The target was a mobilization protein from Bacteroidales, or possibly one domain of it.

Target sequence: MGFTLLGSNKLKAEREELQQRISALERQNEMLVQHIETMEQEHKEERTKFNEYIDKIQRYFPYVEKLLPLIDFCRNTLKFSERVIQELCKLKKVRLKGDFYSPEFNRKFHDESAAFSFEEDKNRKGHYHICVNDIPLVQWFRQKANEWRDGLGIASARQDKGLKI

Starting binder: MTITEKLRKLKEQRKKNTKKLRGLFGEIASVFDAFVASISSKSDEEVEEVLEALLELLEEILRILENQDINLNQLKREYREAQRR

Backbone model:
Amino acid sequence: MGFTLLGSNKLKAEREELQQRISALERQNEMLVQHIETMEQEHKEERTKFNEYIDKIQRYFPYVEKLLPLIDFCRNTLKFSERVIQELCKLKKVRLKGDFYSPEFNRKFHDESAAFSFEEDKNRKGHYHICVNDIPLVQWFRQKANEWRDGLGIASARQDKGLKI
Amino acid sequence: MTITEKLRKLKEQRKKNTKKLRGLFGEIASVFDAFVASISSKSDEEVEEVLEALLELLEEILRILENQDINLNQLKREYREAQRR
């Protein structure tokens, strides 16, 4: 009786402690959910405000939203300076010398004088793309890749060491 | 890093982003309202400068919003993983 009662009291104390831990974890989980939901709602409101400004601005500059991904590509993929990007946003040609990364070929191609611009697609009004020397960037890189493959075949046959890229 | 620590860091980043976004939206409103008020008197060069300014502001706002979307989705995925054990 006393020995059983003493063991039962220890077990009850352990159960009460576990129940307190469970309640604390449940409260913590409810706080996590509430904070996540609050941040999602605030983000949604910010996104809505952004879209409202896009709509207002596009009444005067219908292509604005279409230029944003081109700017991102120039900054983050081609690694253009902010000065170059600012000039491109004026819808003017910017002539550059350097090595230009192609995601399609996972390789940089060199050019001594490449004229970059944002141009409206003649066949798809309101759509813009990046051009180099008046041809779409994708086609320009493909021309570079073809020249590189032809030069690699010739260079490999003569030198065995490979190309300087 | 625990989900609680990631939440705390995201909340800190959210506070900074909210302040920055308010400033950027304020700048867009200022530039755009001034442009609309005087559009008929602006030269082509002045219109280009307004477009450049708006694009810079919009791109910065979009970058912040896209980063927030990525971070919130990552946190939600980790929360769901933690709920499964």

Every structure and binding outcome here is a computer prediction, not a measurement.

The first step changed binder Ile28 to Glu and Leu65 to Trp. Ile28, on the binder's first helix, had rested against target Tyr53, while Leu65, on the second, sat among target His43, Glu46, Arg47 and Phe50. Relative to the starting design, the pair was predicted to be highly detrimental to binding. No reliable complex emerged, and the start remained the incumbent, the best design so far. Either a charge against an aromatic ring or an oversized side chain could have been responsible.

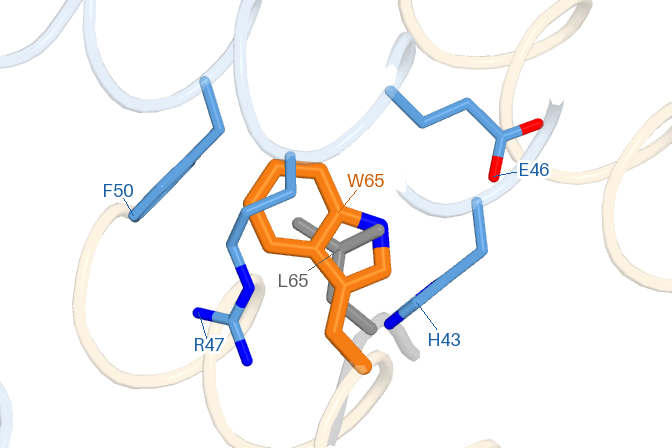
Leu65 to Trp, overlaid on the starting pose near target His43, Glu46, Arg47 and Phe50, with the old side chain gray, the new one orange and target residues blue. These views use one predicted model apiece and draw its polar contacts as dashes; the discussion ignores those that don't recur across predictions.

Next came binder Val47 to Ile, Leu62 to Lys and Asp69 to Thr. Val47 had touched target Phe61, Leu62 lay against Phe50 and Leu68, and Asp69 grazed His43. With these mutations, the modelled complex formed far less readily, and they were dropped. The binder had no dependable placement, leaving no contacts to explain the loss.

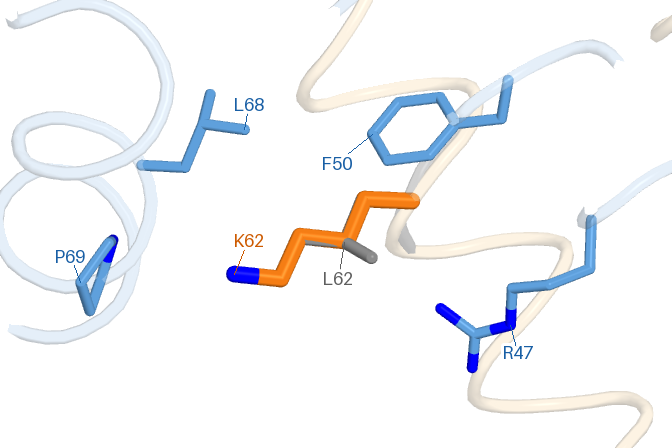
Leu62 to Lys, overlaid on the earlier pose near target Arg47, Phe50, Leu68 and Pro69.

The third step changed binder Leu51 to Phe, where the leucine had met target Phe61 and Tyr63. Computed binding was essentially unaltered, so Leu51 stayed. The ring kept those partners and also reached Val64 and Leu67. This hydrophobic patch apparently had room for more bulk without rewarding it.

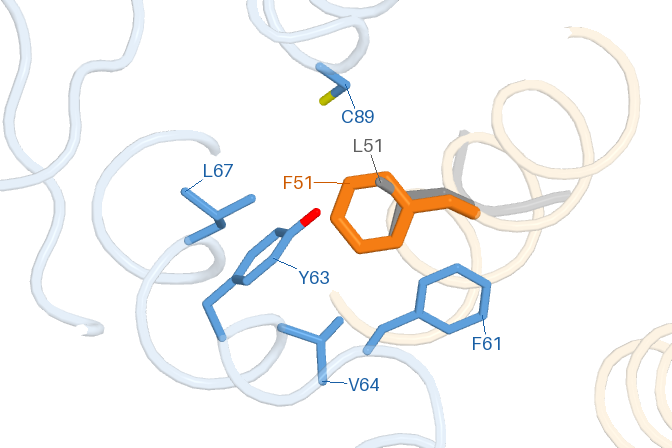
Leu51 to Phe, with target Phe61, Tyr63, Val64, Leu67 and Cys89.

Binder Arg14 to Glu, Phe25 to Met and Ala29 to Phe followed. Arg14 had leaned on target Met39 and formed salt bridges with Glu42 and Glu46. Phe25 covered Lys49, Phe50 and Tyr53, and Ala29 just brushed Tyr53. The set was predicted to harm binding severely and was discarded, with no trustworthy pose. Putting an acid beside the target's glutamates plausibly turned attraction into repulsion, though the other mutations may have contributed.

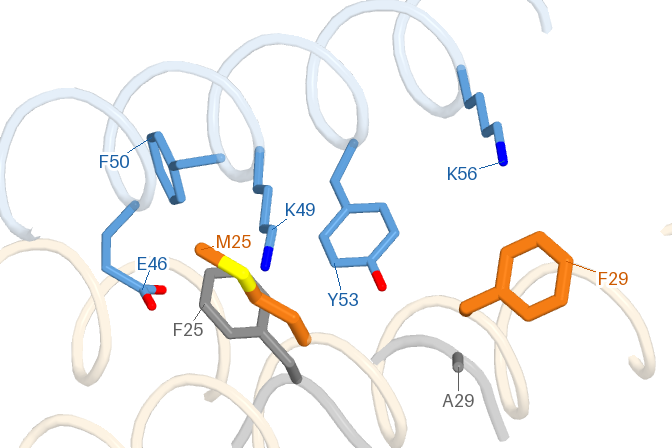
Phe25 to Met and Ala29 to Phe, with target Glu46, Lys49, Phe50, Tyr53 and Lys56.

The fifth step changed binder Leu21 to Ile and Leu58 to Gln. Leu21 had touched target Glu46, and Leu58 nestled among Phe50, Ile54, Ile57 and Leu68. The predicted complex formed much less readily, with no settled arrangement, and the incumbent stood. Glutamine was the likelier culprit, since an amide surrounded by hydrophobic side chains gives up water without finding new hydrogen bonds.

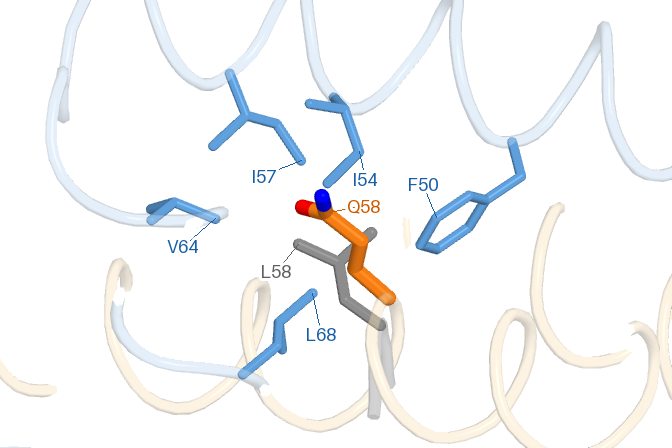
Leu58 to Gln, overlaid on the earlier pose near target Phe50, Ile54, Ile57, Val64 and Leu68.

Then came binder Leu55 to Phe, Leu65 to Ser and Leu75 to Glu. Leu55 had fitted against target Val64, Leu67, Ile71 and Cys89, Leu65 against the stretch from His43 to Phe50, and Leu75 against Ile36. Computed binding was far weaker, and none was kept. Without a credible pose, crowding at 55, lost packing at 65 and a misplaced charge at 75 all remained possible causes.

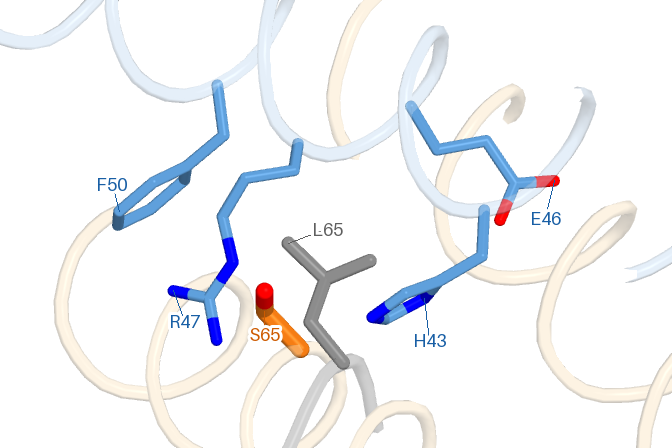
Leu65 to Ser, overlaid on the earlier pose near target His43, Glu46, Arg47 and Phe50.

The seventh step changed binder Leu10 to Tyr and Leu75 to Met. The leucines had touched target Met39 and Ile36, respectively. The pair was predicted to be neutral for binding and was not adopted. Tyr10 made no lasting contact, but Met75 reached both Ile36 and Met39, and binder Lys11 also picked up Met39. Losses and gains may have cancelled.

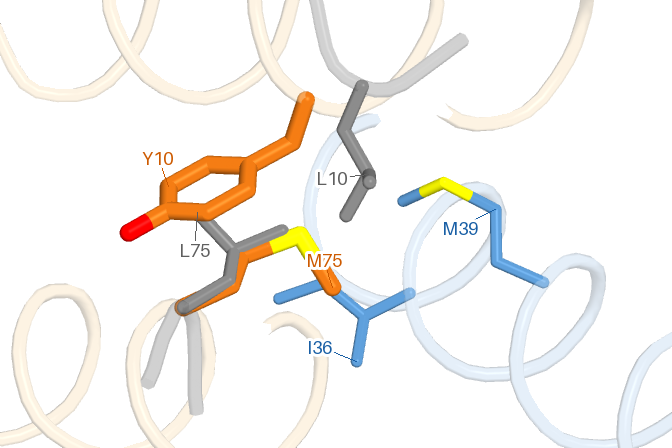
Leu75 to Met and Leu10 to Tyr, with target Ile36 and Met39.

Binder Lys11 to Arg, Ser30 to Ala and Leu54 to Phe came next. Lys11 had lain against target His35, Ser30 had no regular partner, and Leu54 touched Ile57 and Phe61. The modelled complex formed more readily, and this variant became the incumbent. Arg11 spanned His35 and Met39, Phe54 kept the leucine's partners, and binder Ile28 gained contact with Ile57. Ala30 stayed clear of the target, although alanine generally favors a helix. Fuller packing or a steadier helix could have helped, but no mutation could be credited alone.

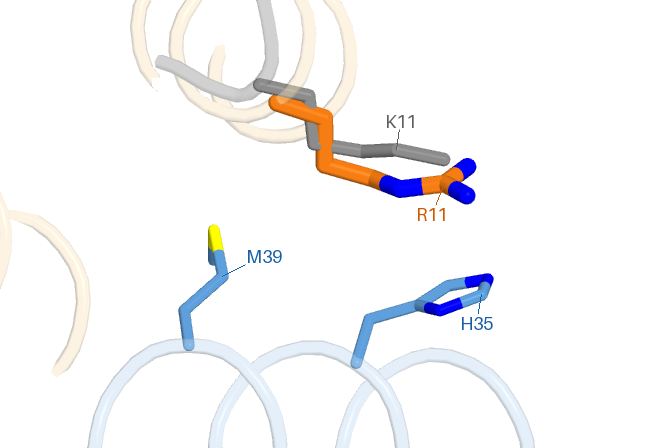
Lys11 to Arg, with target His35 and Met39.

The ninth step changed binder Glu52 to Ala and Glu59 to Ser on the second helix. In the incumbent, these glutamates had formed salt bridges with target Lys90 and Arg75, respectively. Computed binding was tighter, and both mutations were carried forward. Ala52 settled against Cys89, and Ser59 hydrogen bonded to Arg75. Exposed salt bridges often contribute little, and small side chains may have let the helix sit more comfortably. In the starting model, Glu59 had also been near target Asp72, so relief of repulsion was another possibility.

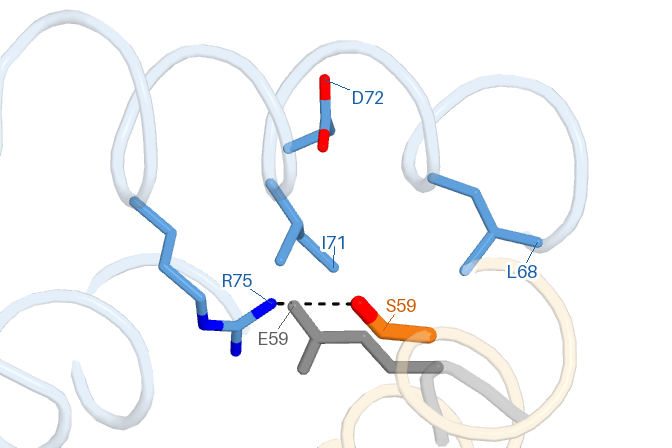
Glu59 to Ser, with target Leu68, Ile71, Asp72 and Arg75.

Binder Glu56 to Met was then tried alone. The glutamate had hydrogen bonded to target Gln86 at the start, but by now held no consistent contact. The mutation was predicted to be beneficial for binding and joined the incumbent. Met56 lay across Glu82, Ile85 and Gln86, while binder Ser59 gained packing against Ile71. A flexible, nonpolar chain probably suited Ile85 and the carbon stems of its neighbors better than an acid near Glu82 had.

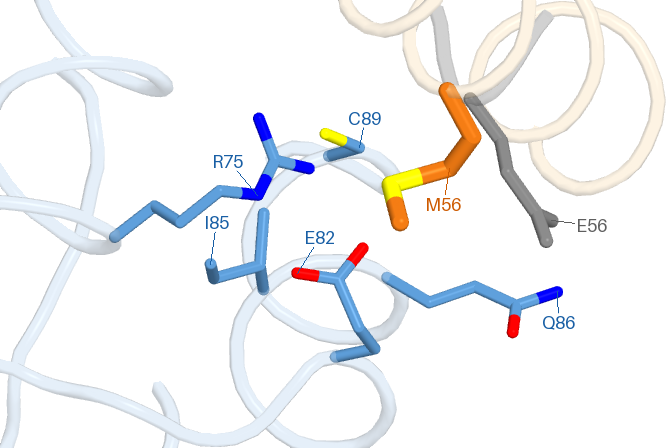
Glu56 to Met, with target Arg75, Glu82, Ile85, Gln86 and Cys89.

The eleventh step combined binder Phe25 to Asn, Gln68 to Arg and Leu75 to Phe. Phe25 had covered target Lys49, Phe50 and Tyr53, Gln68 hydrogen bonded to His43 and Glu46, and Leu75 touched Ile36. The predicted complex formed about as readily, so the incumbent stayed. Asn25 kept only Tyr53, adding a backbone hydrogen bond, Arg68 merely skimmed Glu46, and Phe75 held on to Ile36. Nearby contacts shifted, and binder Arg14 lost its bridge to Glu46. Neither the ring at 25 nor the hydrogen bonds at 68 seemed essential in this combination.

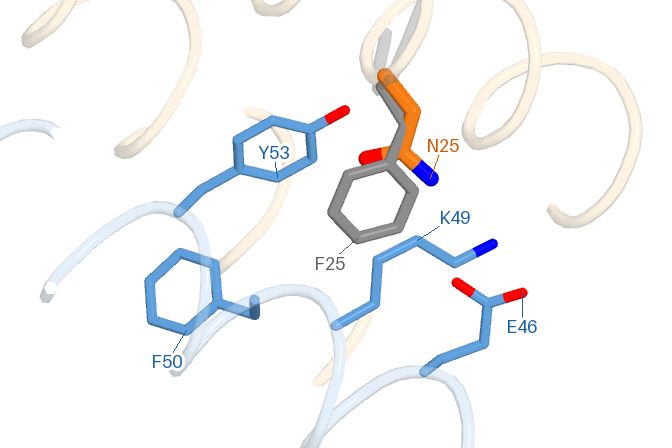
Phe25 to Asn, with target Glu46, Lys49, Phe50 and Tyr53.

Next were binder Phe25 to Leu and Phe32 to Asp. Phe25 had the same partners as before, and Phe32, further along the first helix, lay against target Lys56, Ile57 and Tyr60. Computed binding was much weaker, and the pair was rejected. Leu25 retained only Tyr53, while Asp32 formed a salt bridge with Lys56 and a hydrogen bond to Tyr60 but left Ile57. Since position 25 had tolerated asparagine, the likelier cause was that polar contacts could not replace Phe32's broad hydrophobic face.

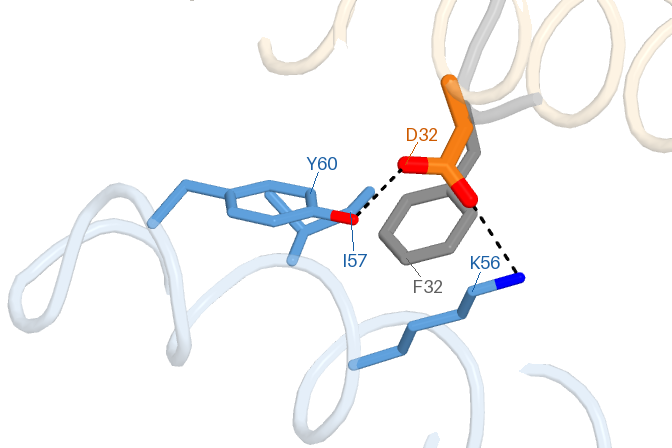
Phe32 to Asp, with target Lys56, Ile57 and Tyr60.

The thirteenth step changed binder Leu62 to Ala, Glu66 to Met and Gln68 to Ser. Leu62 had touched target Phe50 and Leu68, Glu66 grazed Arg47, and Gln68 bonded to His43 and Glu46. The set was predicted to be neutral for binding and was left behind. Ala62 kept Phe50, while Met66 and Ser68 hardly reached Asp72 and His43. Binder Thr18 gained a hydrogen bond to Glu46, perhaps offsetting the losses.

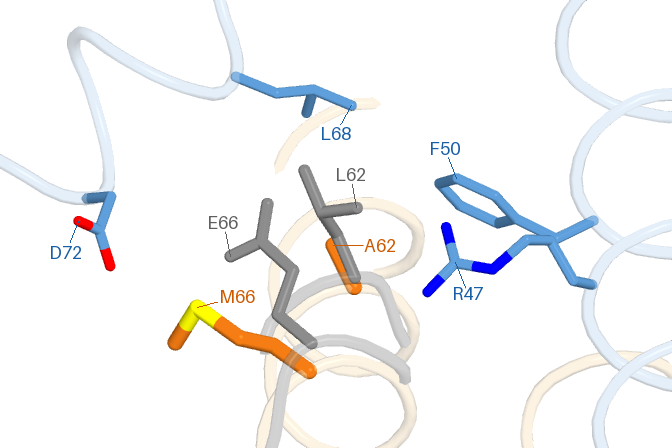
Leu62 to Ala and Glu66 to Met, with target Arg47, Phe50, Leu68 and Asp72.

Binder Leu58 to Arg followed, replacing the leucine enclosed by target Phe50, Ile54, Ile57 and Leu68. The modelled complex formed far less readily, and Leu58 was retained. No convincing pose was found. This time the mutation stood alone, and together with the earlier glutamine it suggested that the pocket could not accommodate a polar or charged group.

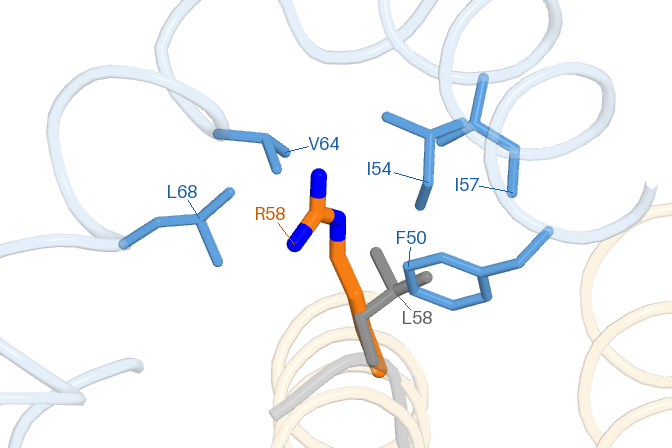
Leu58 to Arg, with target Phe50, Ile54, Ile57, Val64 and Leu68.

The fifteenth step revisited binder Leu62 to Lys and Asp69 to Thr. Leu62 had still been resting on target Phe50 and Leu68, with Asp69 at the fringe of His43. Computed binding was about unchanged, and the incumbent held. Lys62 kept the leucine's packing, presumably through its carbon chain, and bridged to Asp72, while Thr69 hydrogen bonded to His43. The large loss in the second step might therefore have come from Val47 to Ile, or the improved binder might simply have become more tolerant.

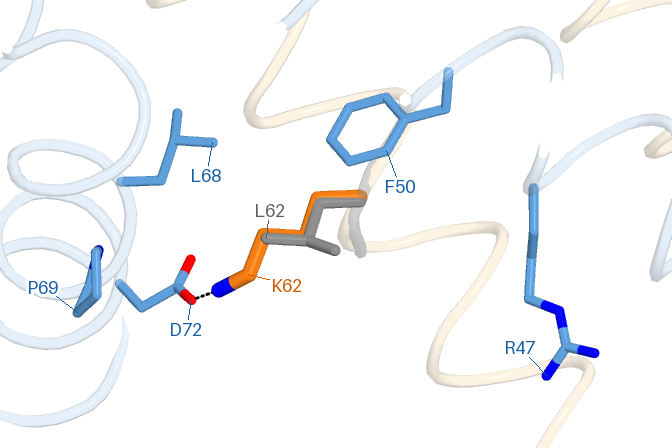
Leu62 to Lys, with target Arg47, Phe50, Leu68, Pro69 and Asp72.

Binder Leu21 to Met then altered a first-helix residue that had leaned on target Glu46. It was predicted to be neutral for binding and was not kept. Met21 made the same contact, and binder Thr18 gained a hydrogen bond to Glu46. Either unbranched methionine or leucine seemed able to cover the glutamate's stem.

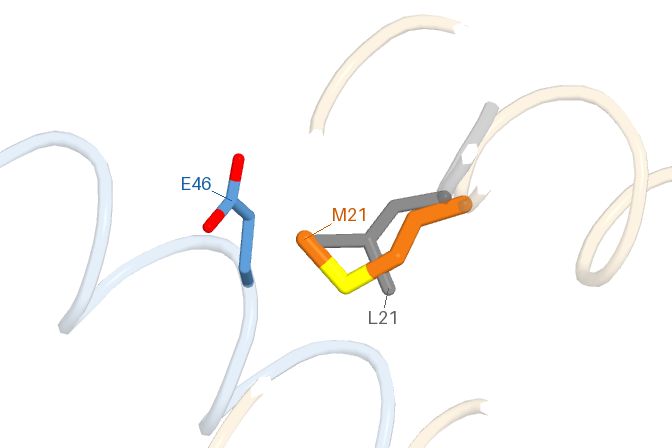
Leu21 to Met, with target Glu46.

The best design overall came from the tenth step and carried Lys11 to Arg, Ser30 to Ala, Glu52 to Ala, Leu54 to Phe, Glu56 to Met and Glu59 to Ser. Its interface was modelled with confidence, and its predicted binding was far better than the start's.

Final binder: MTITEKLRKLREQRKKNTKKLRGLFGEIAAVFDAFVASISSKSDEEVEEVLAAFLMLLSEILRILENQDINLNQLKREYREAQRR

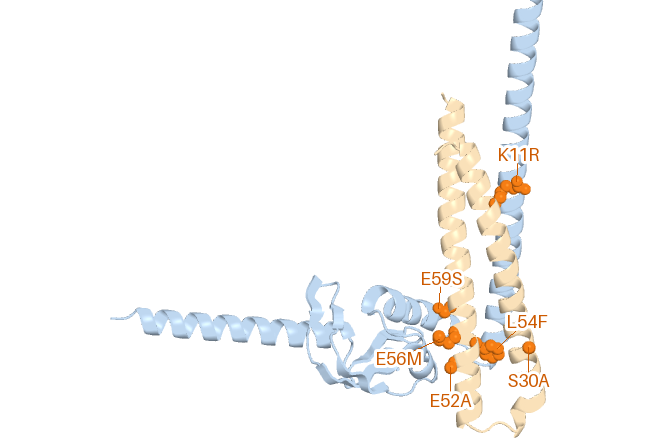
The whole final complex, with the target pale blue, the binder pale orange and the side chains that differ from the start as orange spheres.

The predictions favored two binder helices presenting a long hydrophobic face to this target. The clearest requirement was a nonpolar side chain at binder position 58, with leucine filling the pocket of target Phe50, Ile54, Ile57 and Leu68. Binder Phe32 against target Ile57 and Tyr60 also appeared important. Binder Leu55 and Leu65 looked worth keeping, though they were only changed in combinations.

Toward the target's C-terminal end, the predictions favored methionine at binder 56 and small, uncharged residues at 52 and 59, tested as a pair. They also favored Arg11, Ala30 and Phe54 as a group, while binder Arg14 complemented target Glu42 and Glu46. Binder positions 21, 25, 51, 62, 68 and 75 each tolerated some substitution. The changes to avoid were polar or charged groups in the hydrophobic center, probably an acid facing the target's glutamates, and trading broad packing for a salt bridge.